The target is RraB, a bacterial inhibitor of ribonuclease E.

Target sequence: MTQTLNRLRKLQITDDEELKLEYFFYTNTQNKAAQLAAEMEKLHYTVKHGVSAGDKNLFIVTGWTTRMKMSDEIVRKWTNKMCETGYIFDCEFDGWETNPDQDDSE

Starting nanobody, numbered sequentially along the chain: QVQLVESGGGLVQAGGSLRLSCAASGSVGSLNTMGWYRQAPGKQREVVATSPRYGYIKYADSVKGRFTISRDNDKNTVDLQMNNLKPEDTADYYCRAAALAGAYGYLAYWGQGTQVTVSS

Here is the predicted structure of the unmutated complex.
């Protein structure tokens, strides 16, 4: 967690900076993916879901959060929430990416 | 640590084709998204095409139908086939790869870029 944020700090992305995060979940049925996607929409996140490339039994749920501060505490709490939500819907949270250029049009 | 090396840039006439290639080396066991970005003179860098390890391929609207991204997860390479090139495609093209840097956060690494020039 903090290792990724430490490297963002070297790019002068401070903990007051607000960025969207791209999130990635995987699961083994379309129904589980669709249920998690609905939960992401309740958070006002953008979301796509469908069959993952290269594995017909693997489904992805991915999209972009709303903007959040890049502090260690906020990102850690958000990550824990994503892991917990994934567990509830039997979807594995695989992690997050971000982009200093926030052209995230999906 | 991940190093990215691009190749395949050059000068081409409008309507022509080029294939860019990017090879990742170093700590490549945890790559997620790989892709291509470009920056034209005096412009901001923009996304061209991206490919998550297991997910949706995404293209900029300006290149849909003309460019194709492909990825080899065994060799940790990502290629960009560029067809029907236009002068507007002239730019420095950069490879980007996201590698896991903590438990869940991915860090972007960038190549040094390869120049594409499309003459009219």
């Amino acid at each position: 967690m903090t290792q990724t944020l430490n490297r963002l700090r070297k790019l002068q992305i401070t903990d007051d900076e607000e960025l969207k995060l791209e999130y990635f979940f995987y699961t083994n049925t379309q129904n589980k993916a669709a249920q998690l996607a609905a939960e992401m929409e309740k958070l006002h996140y953008t979301v796509k879901h469908g069959v993952s490339a290269g594995d017909k039994n693997l489904f992805i749920v991915t999209g972009w959060t709303t903007r959040m501060k890049m502090s260690d505490e906020i990102v850690r709490k958000w990550t824990n929430k994503m892991c917990e939500t994934g567990y509830i819907f039997d979807c594995e949270f695989d992690g997050w990416e971000t982009n200093p250029d926030q052209d995230d049009s999906e | 640590q991940v190093q990215l090396v691009e190749s395949g840039g050059g000068l081409v006439q409008a309507g022509g084709s080029l294939r860019l290639s990017c090879a990742a080396s170093g700590s490549v066991g945890s790559l997620n998204t790989m892709g291509w970005y470009r920056q034209a003179p005096g412009k901001q860098r923009e996304v061209v095409a991206t490919s998550p390890r297991y997910g949706y391929i995404k293209y900029a609207d300006s290149v849909k139908g003309r460019f194709t991204i492909s990825r080899d997860n065994d060799k940790n390479t990502v290629d960009l086939q560029m067809n029907n090139l236009k002068p507007e495609d002239t730019a420095d093209y950069y490879c980007r790869a996201a590698a896991l840097a903590g438990a869940y956060g991915y860090l972007a690494y960038w190549g040094q870029g390869t120049q594409v020039t499309v003459s009219s």

All structures and binding outcomes here are computed predictions, not laboratory measurements.

Q: In the binder, Tyr54 touches target Tyr26, Ser52 and Leu58, Tyr56 lies against Lys48, His49 and Ile60, and Tyr104 covers Thr79, Cys83, Phe93 and Gly95. Is Tyr54Thr/Tyr56Phe/Tyr104Asp favourable or unfavourable for predicted binding?

A: Predicted to be very unfavourable next to the baseline, the best design so far. No reliable complex emerges. Losing two aromatic rings and putting a charge on a largely nonpolar patch could both contribute.

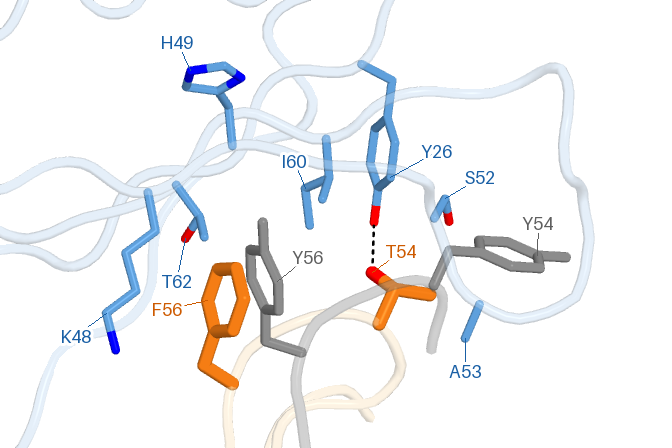
Tyr54Thr/Tyr56Phe near target Tyr26, Lys48 and Ile60, with old side chains gray, new ones orange and target residues blue. Dashes in these pictures mark polar contacts in a single prediction; a bond that most other predictions lack is treated as absent in the text.

Q: Binder Ala108, in CDR3, has no lasting target contact. Is Ala108Gly's modelled binding stronger or weaker?

A: Stronger, by prediction, and it becomes the baseline. Gly108 makes no steady contact either, but binder Arg45 gains a salt bridge to target Asp101, while binder Arg96 loses one to Glu97. Glycine may let the loop settle differently.

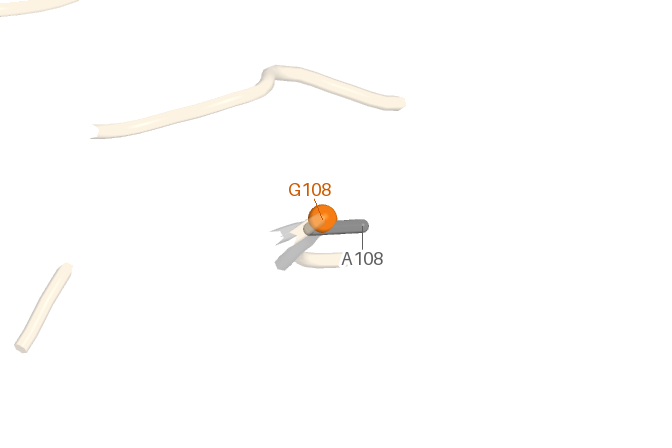
Ala108Gly, with no target residue near enough to draw.

Q: Binder Asn32 hydrogen-bonds to target Glu97. Binder Tyr106 bonds to Asp94, rests on Gly95 and Glu97, and pairs backbones with Trp96. Is Asn32Gly/Tyr106Met predicted to bind more weakly or more strongly?

A: Much more weakly, by prediction, and no convincing pose is found. Neither new side chain can supply the old hydrogen bonds, so either could be responsible.

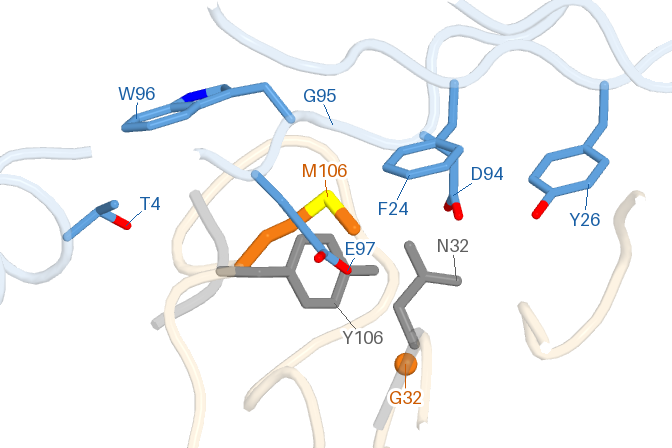
Asn32Gly/Tyr106Met near target Phe24, Asp94, Trp96 and Glu97.

Q: Binder Tyr54, in CDR2, lies against target Tyr26 and Gly54, and Tyr106 spans the target strand from Asp94 to Glu97. If the binder carried Tyr54Phe/Tyr106Ser, would its computed binding strengthen?

A: No, it is predicted to weaken sharply, with no dependable pose. Phenylalanine keeps the ring at 54, making the small serine at 106 the likelier cause.

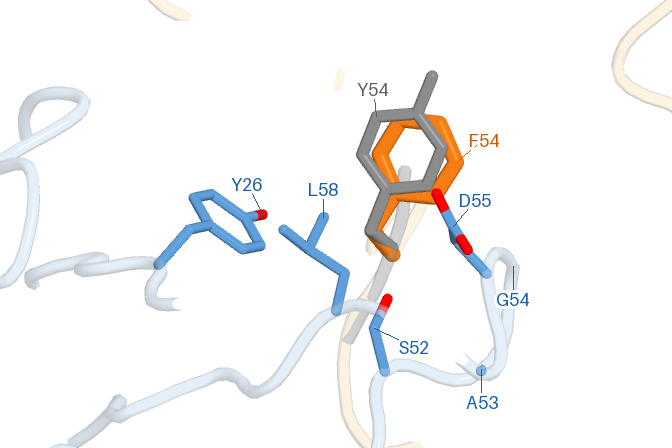
Tyr54Phe near target Tyr26, Ser52 and Leu58.

Q: With the same two binder tyrosines still against target Tyr26 and the Asp94 strand, is Tyr54Leu/Tyr106Gly favourable or unfavourable?

A: Strongly unfavourable in the prediction, again without a credible complex. Glycine leaves nothing to cover the strand, which may mask any effect of the leucine.

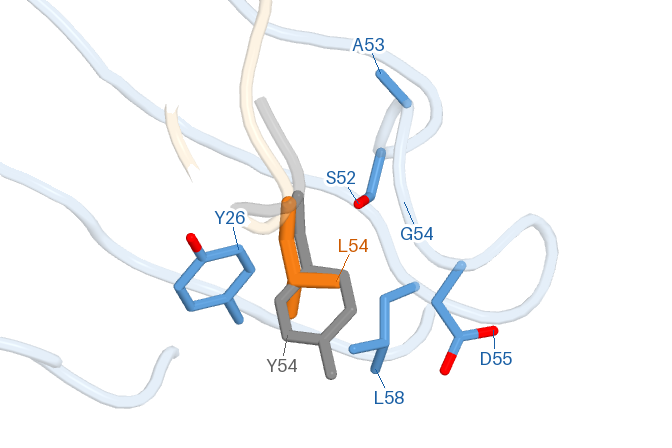
Tyr54Leu near target Tyr26, Gly54 and Leu58.

Q: Binder Pro52 rests on target Phe24. Is Pro52His's predicted binding stronger or weaker?

A: Weaker, as modelled. Histidine still meets Phe24, and binder Arg53 and Lys58 gain salt bridges, but binder Arg45 loses its own, and positions 54 and 56 lose bonds to the target backbone. The larger residue may shift CDR2.

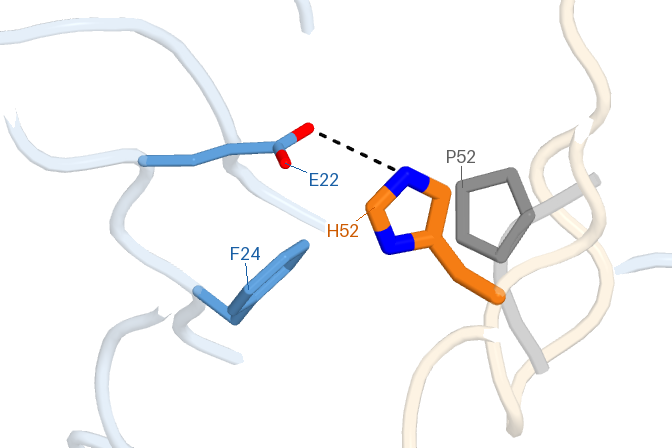
Pro52His near target Glu22 and Phe24.

Q: Binder Thr33, in CDR1, hydrogen-bonds to target Glu97 through both backbone and side chain. Would Thr33Asn be expected to bind more weakly or more strongly?

A: Far more weakly, as computed. Asparagine bonds to target Glu22 and Glu97, but the backbone bond disappears and binder Asn32 lets go of Glu97. That loosened grip may outweigh the added contact.

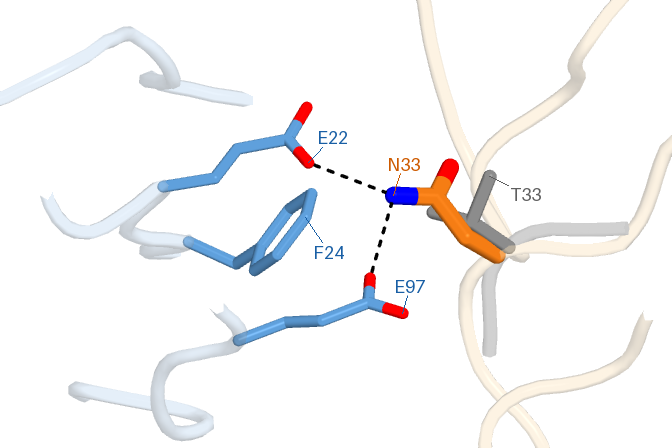
Thr33Asn near target Glu22, Phe24 and Glu97.

Q: Binder Gly55 grazes target Ala53 and Ile60. Binder Tyr56 lies on Lys48, Ile60 and Thr62 and bonds to the backbone of His49 and Gly50. Would Gly55Ser/Tyr56Ile strengthen modelled binding?

A: No, a large loss is expected. Serine only brushes the target, and isoleucine holds no steady contact. It probably lacks the reach and polar tip this surface suits, though serine may also disturb the loop.

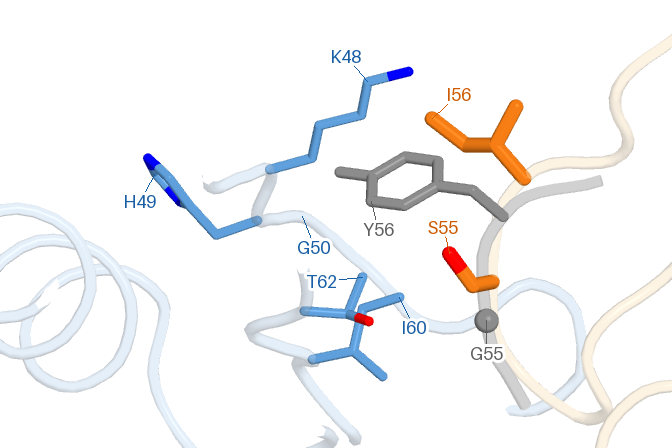
Gly55Ser/Tyr56Ile near target Lys48, His49, Ile60 and Thr62.

Q: Binder Thr33 holds target Glu97, Tyr54 lies against Tyr26, and Gly105 makes a backbone hydrogen bond to Thr4. Is Thr33Asn/Tyr54Leu/Gly105Phe favourable or unfavourable?

A: Favourable, by prediction, and all three enter the baseline. Phe105 nestles against target Thr4, Leu8 and Trp96, while Leu54 keeps Tyr26 and adds Leu58. Asn33 now reaches Glu22 while retaining the backbone bond to Glu97. The newly covered nonpolar patch plausibly helps, but the credit cannot be divided.

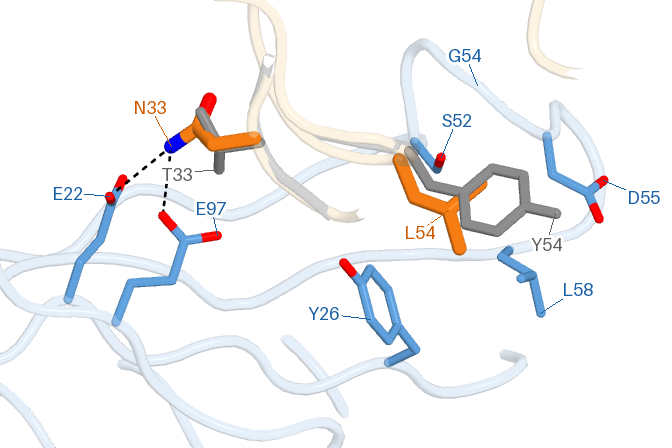
Thr33Asn/Tyr54Leu near target Glu22, Tyr26, Leu58 and Glu97.

Q: Binder Leu54 touches target Tyr26, Gly54 and Leu58, while binder Ala103 has no stable contact. Is Leu54Tyr/Ala103Glu's expected binding stronger or weaker?

A: Computed to be weaker. Tyrosine still meets Tyr26 and Leu58, but binder Tyr56 loses target Ile60 and its bond to Gly50. Glu103 finds no partner. Leucine may fit better here, though the added charge could also matter.

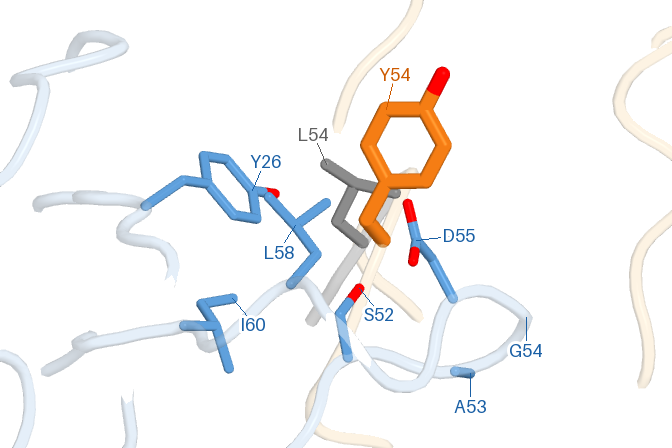
Leu54Tyr near target Tyr26, Leu58 and Ile60.

Q: Binder Pro52 touches target Phe24, Arg96 forms a salt bridge with Glu97, and Ala98 sits against that same glutamate. Is Pro52His/Arg96Ile/Ala98Gly predicted to bind more weakly or more strongly?

A: Much more weakly, as modelled; no trustworthy pose results. Histidine was already unhelpful alone, and the other replacements plausibly strip support from Glu97.

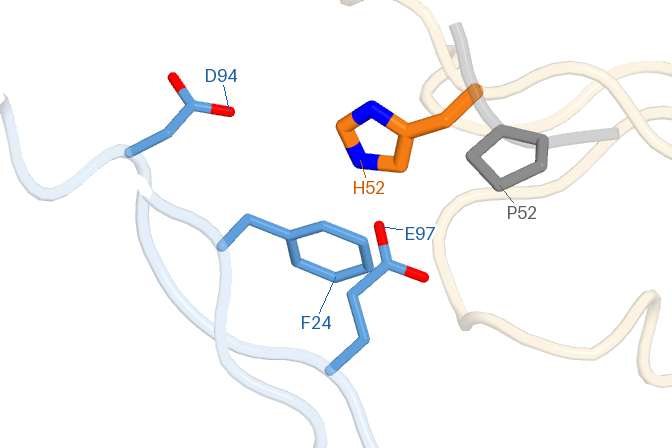
Pro52His near target Phe24, Asp94 and Glu97.

Q: Binder Tyr56 contacts target Lys48, Gly50, Val51 and Ile60, and Tyr106 still lines the Asp94 strand. If the binder carried Tyr56Asp/Tyr106Gln, would binding be expected to strengthen?

A: No, predicted binding falls steeply and the placement becomes uncertain. These smaller polar side chains probably cannot replace the broad contact of two rings.

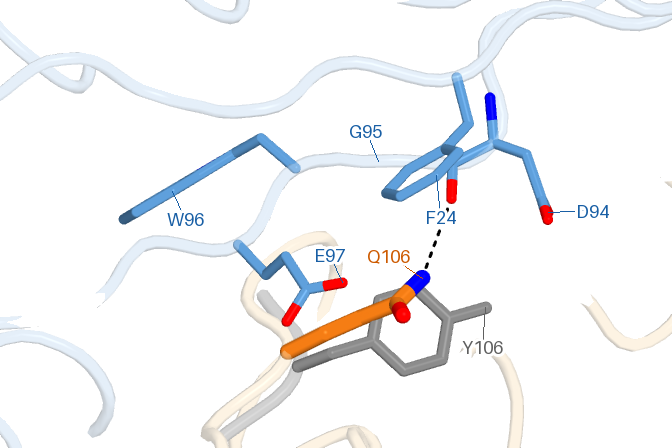
Tyr56Asp/Tyr106Gln, shown at position 106 near target Asp94, Gly95 and Glu97.

Q: Binder Arg96 pairs its charge with target Glu97. Is Arg96Ile alone favourable or unfavourable?

A: Very unfavourable, as computed: this replacement suffices to lose a reliable pose. Isoleucine cannot offset the nearby negative charge. Yet the salt bridge vanished in round 2 as the design improved, so arginine's reach or support of CDR3 may matter too.

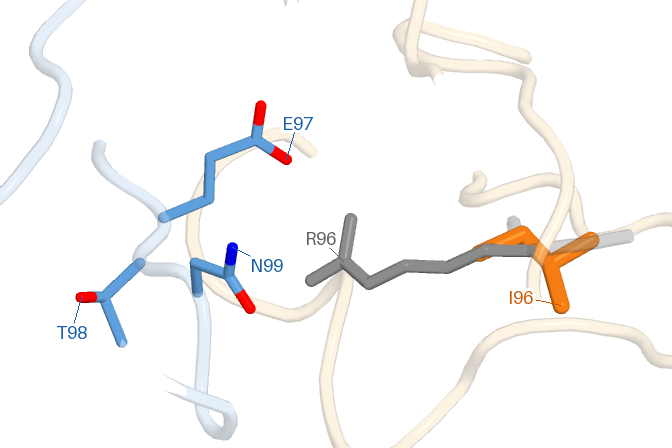
Arg96Ile near target Glu97, Thr98 and Asn99.

Q: Binder Tyr56 lies on target Lys48 and Ile60, and binder Leu107 touches Arg7 and Leu11. Is Tyr56Trp/Leu107Glu's computed binding stronger or weaker?

A: Stronger in the prediction, making this the baseline. Trp56 spreads across target Lys48, His49, Gly50 and Ile60 and bonds to Val51's backbone. Glu107 forms a salt bridge with Arg7, and binder Leu54 gains Phe24, Ile60 and Asp94. Both the wider ring and the complementary charge may help.

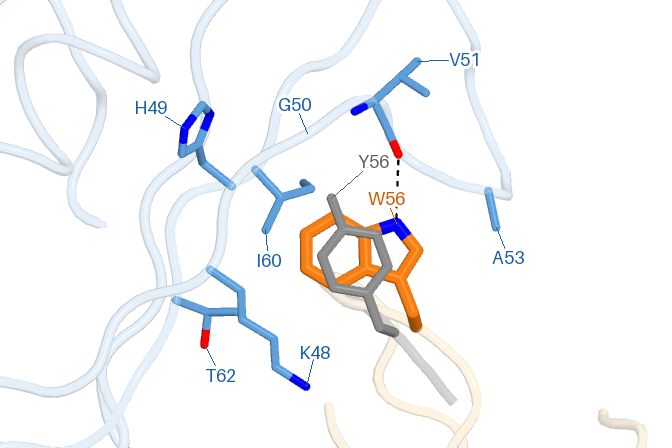
Tyr56Trp near target Lys48, His49, Val51 and Ile60.

Q: Binder Leu54 now sits among target Phe24, Tyr26, Ile60 and Asp94, and Ala98 adjoins Glu97. Would Leu54Ile/Ala98Val be expected to bind more weakly or more strongly?

A: Far more weakly, by prediction. Isoleucine touches only Leu58 and Ile60. Valine still meets Glu97, but binder Asn32 and Asn33 lose hydrogen bonds to it. Branching close to the backbone may fit poorly at either site.

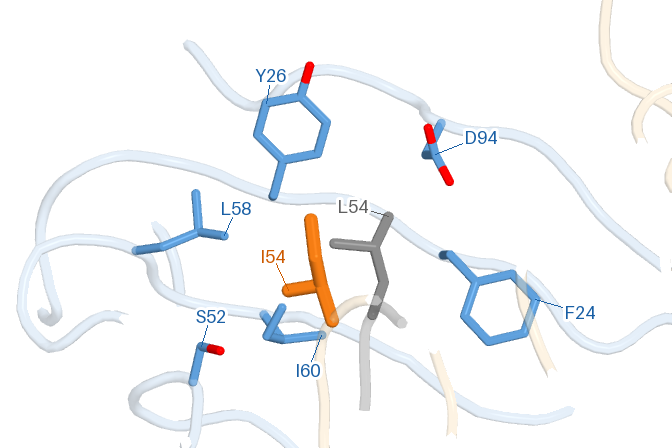
Leu54Ile near target Phe24, Tyr26, Leu58 and Ile60.

Q: Binder Ala98 touches target Glu97, Tyr104 covers the Cys83 and Phe93 patch, and Tyr106 bonds to Asp94. Would Ala98Leu/Tyr104His/Tyr106Met strengthen predicted binding?

A: No, it is expected to weaken greatly, with no well-defined complex. Crowding Glu97 and losing both CDR3 tyrosines are plausible causes that this round cannot separate.

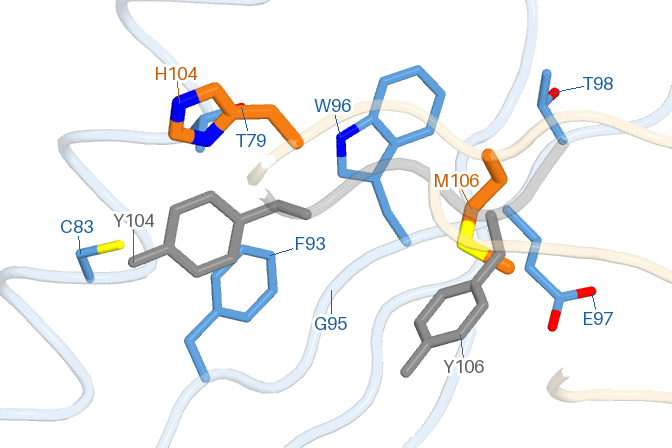
Tyr104His/Tyr106Met laid onto the baseline's pose, near target Cys83, Phe93, Trp96 and Glu97.

Q: Which design is best overall?

A: The round 14 design, carrying Thr33Asn/Tyr54Leu/Tyr56Trp/Gly105Phe/Leu107Glu/Ala108Gly. It is predicted to bind far better than the start, with a confidently modelled interface.

Its sequence: QVQLVESGGGLVQAGGSLRLSCAASGSVGSLNNMGWYRQAPGKQREVVATSPRLGWIKYADSVKGRFTISRDNDKNTVDLQMNNLKPEDTADYYCRAAALAGAYFYEGYWGQGTQVTVSS

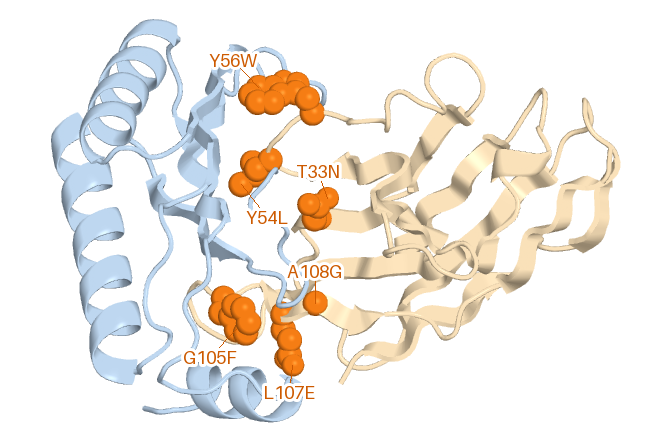
The whole final complex, with the target pale blue, the binder pale orange and side chains that differ from the start as orange spheres.

Q: What does this target want from a binder?

A: The predictions favour an aromatic CDR3 along the target strand from Phe93 to Glu97, with binder Tyr104 and Tyr106 pairing backbones with Trp96. Every variant lacking either tyrosine fares badly, although neither is replaced alone. Binder Phe105 covers the nonpolar patch at target Leu8 and Trp96, Glu107 complements Arg7, and glycine is preferred to alanine at 108.

Around target Glu97, they favour binder Arg96, a small Ala98 and hydrogen bonds from positions 32 and 33. In CDR2, they favour Pro52, leucine at 54 against target Phe24 and Tyr26, and a large ring with a hydrogen-bond donor at 56.

They argue against isoleucine at 96, histidine at 52 and shrinking the interface aromatics. Context matters too: Asn33 is harmful alone yet belongs to the best design, so an added hydrogen bond should be judged alongside the contacts it displaces.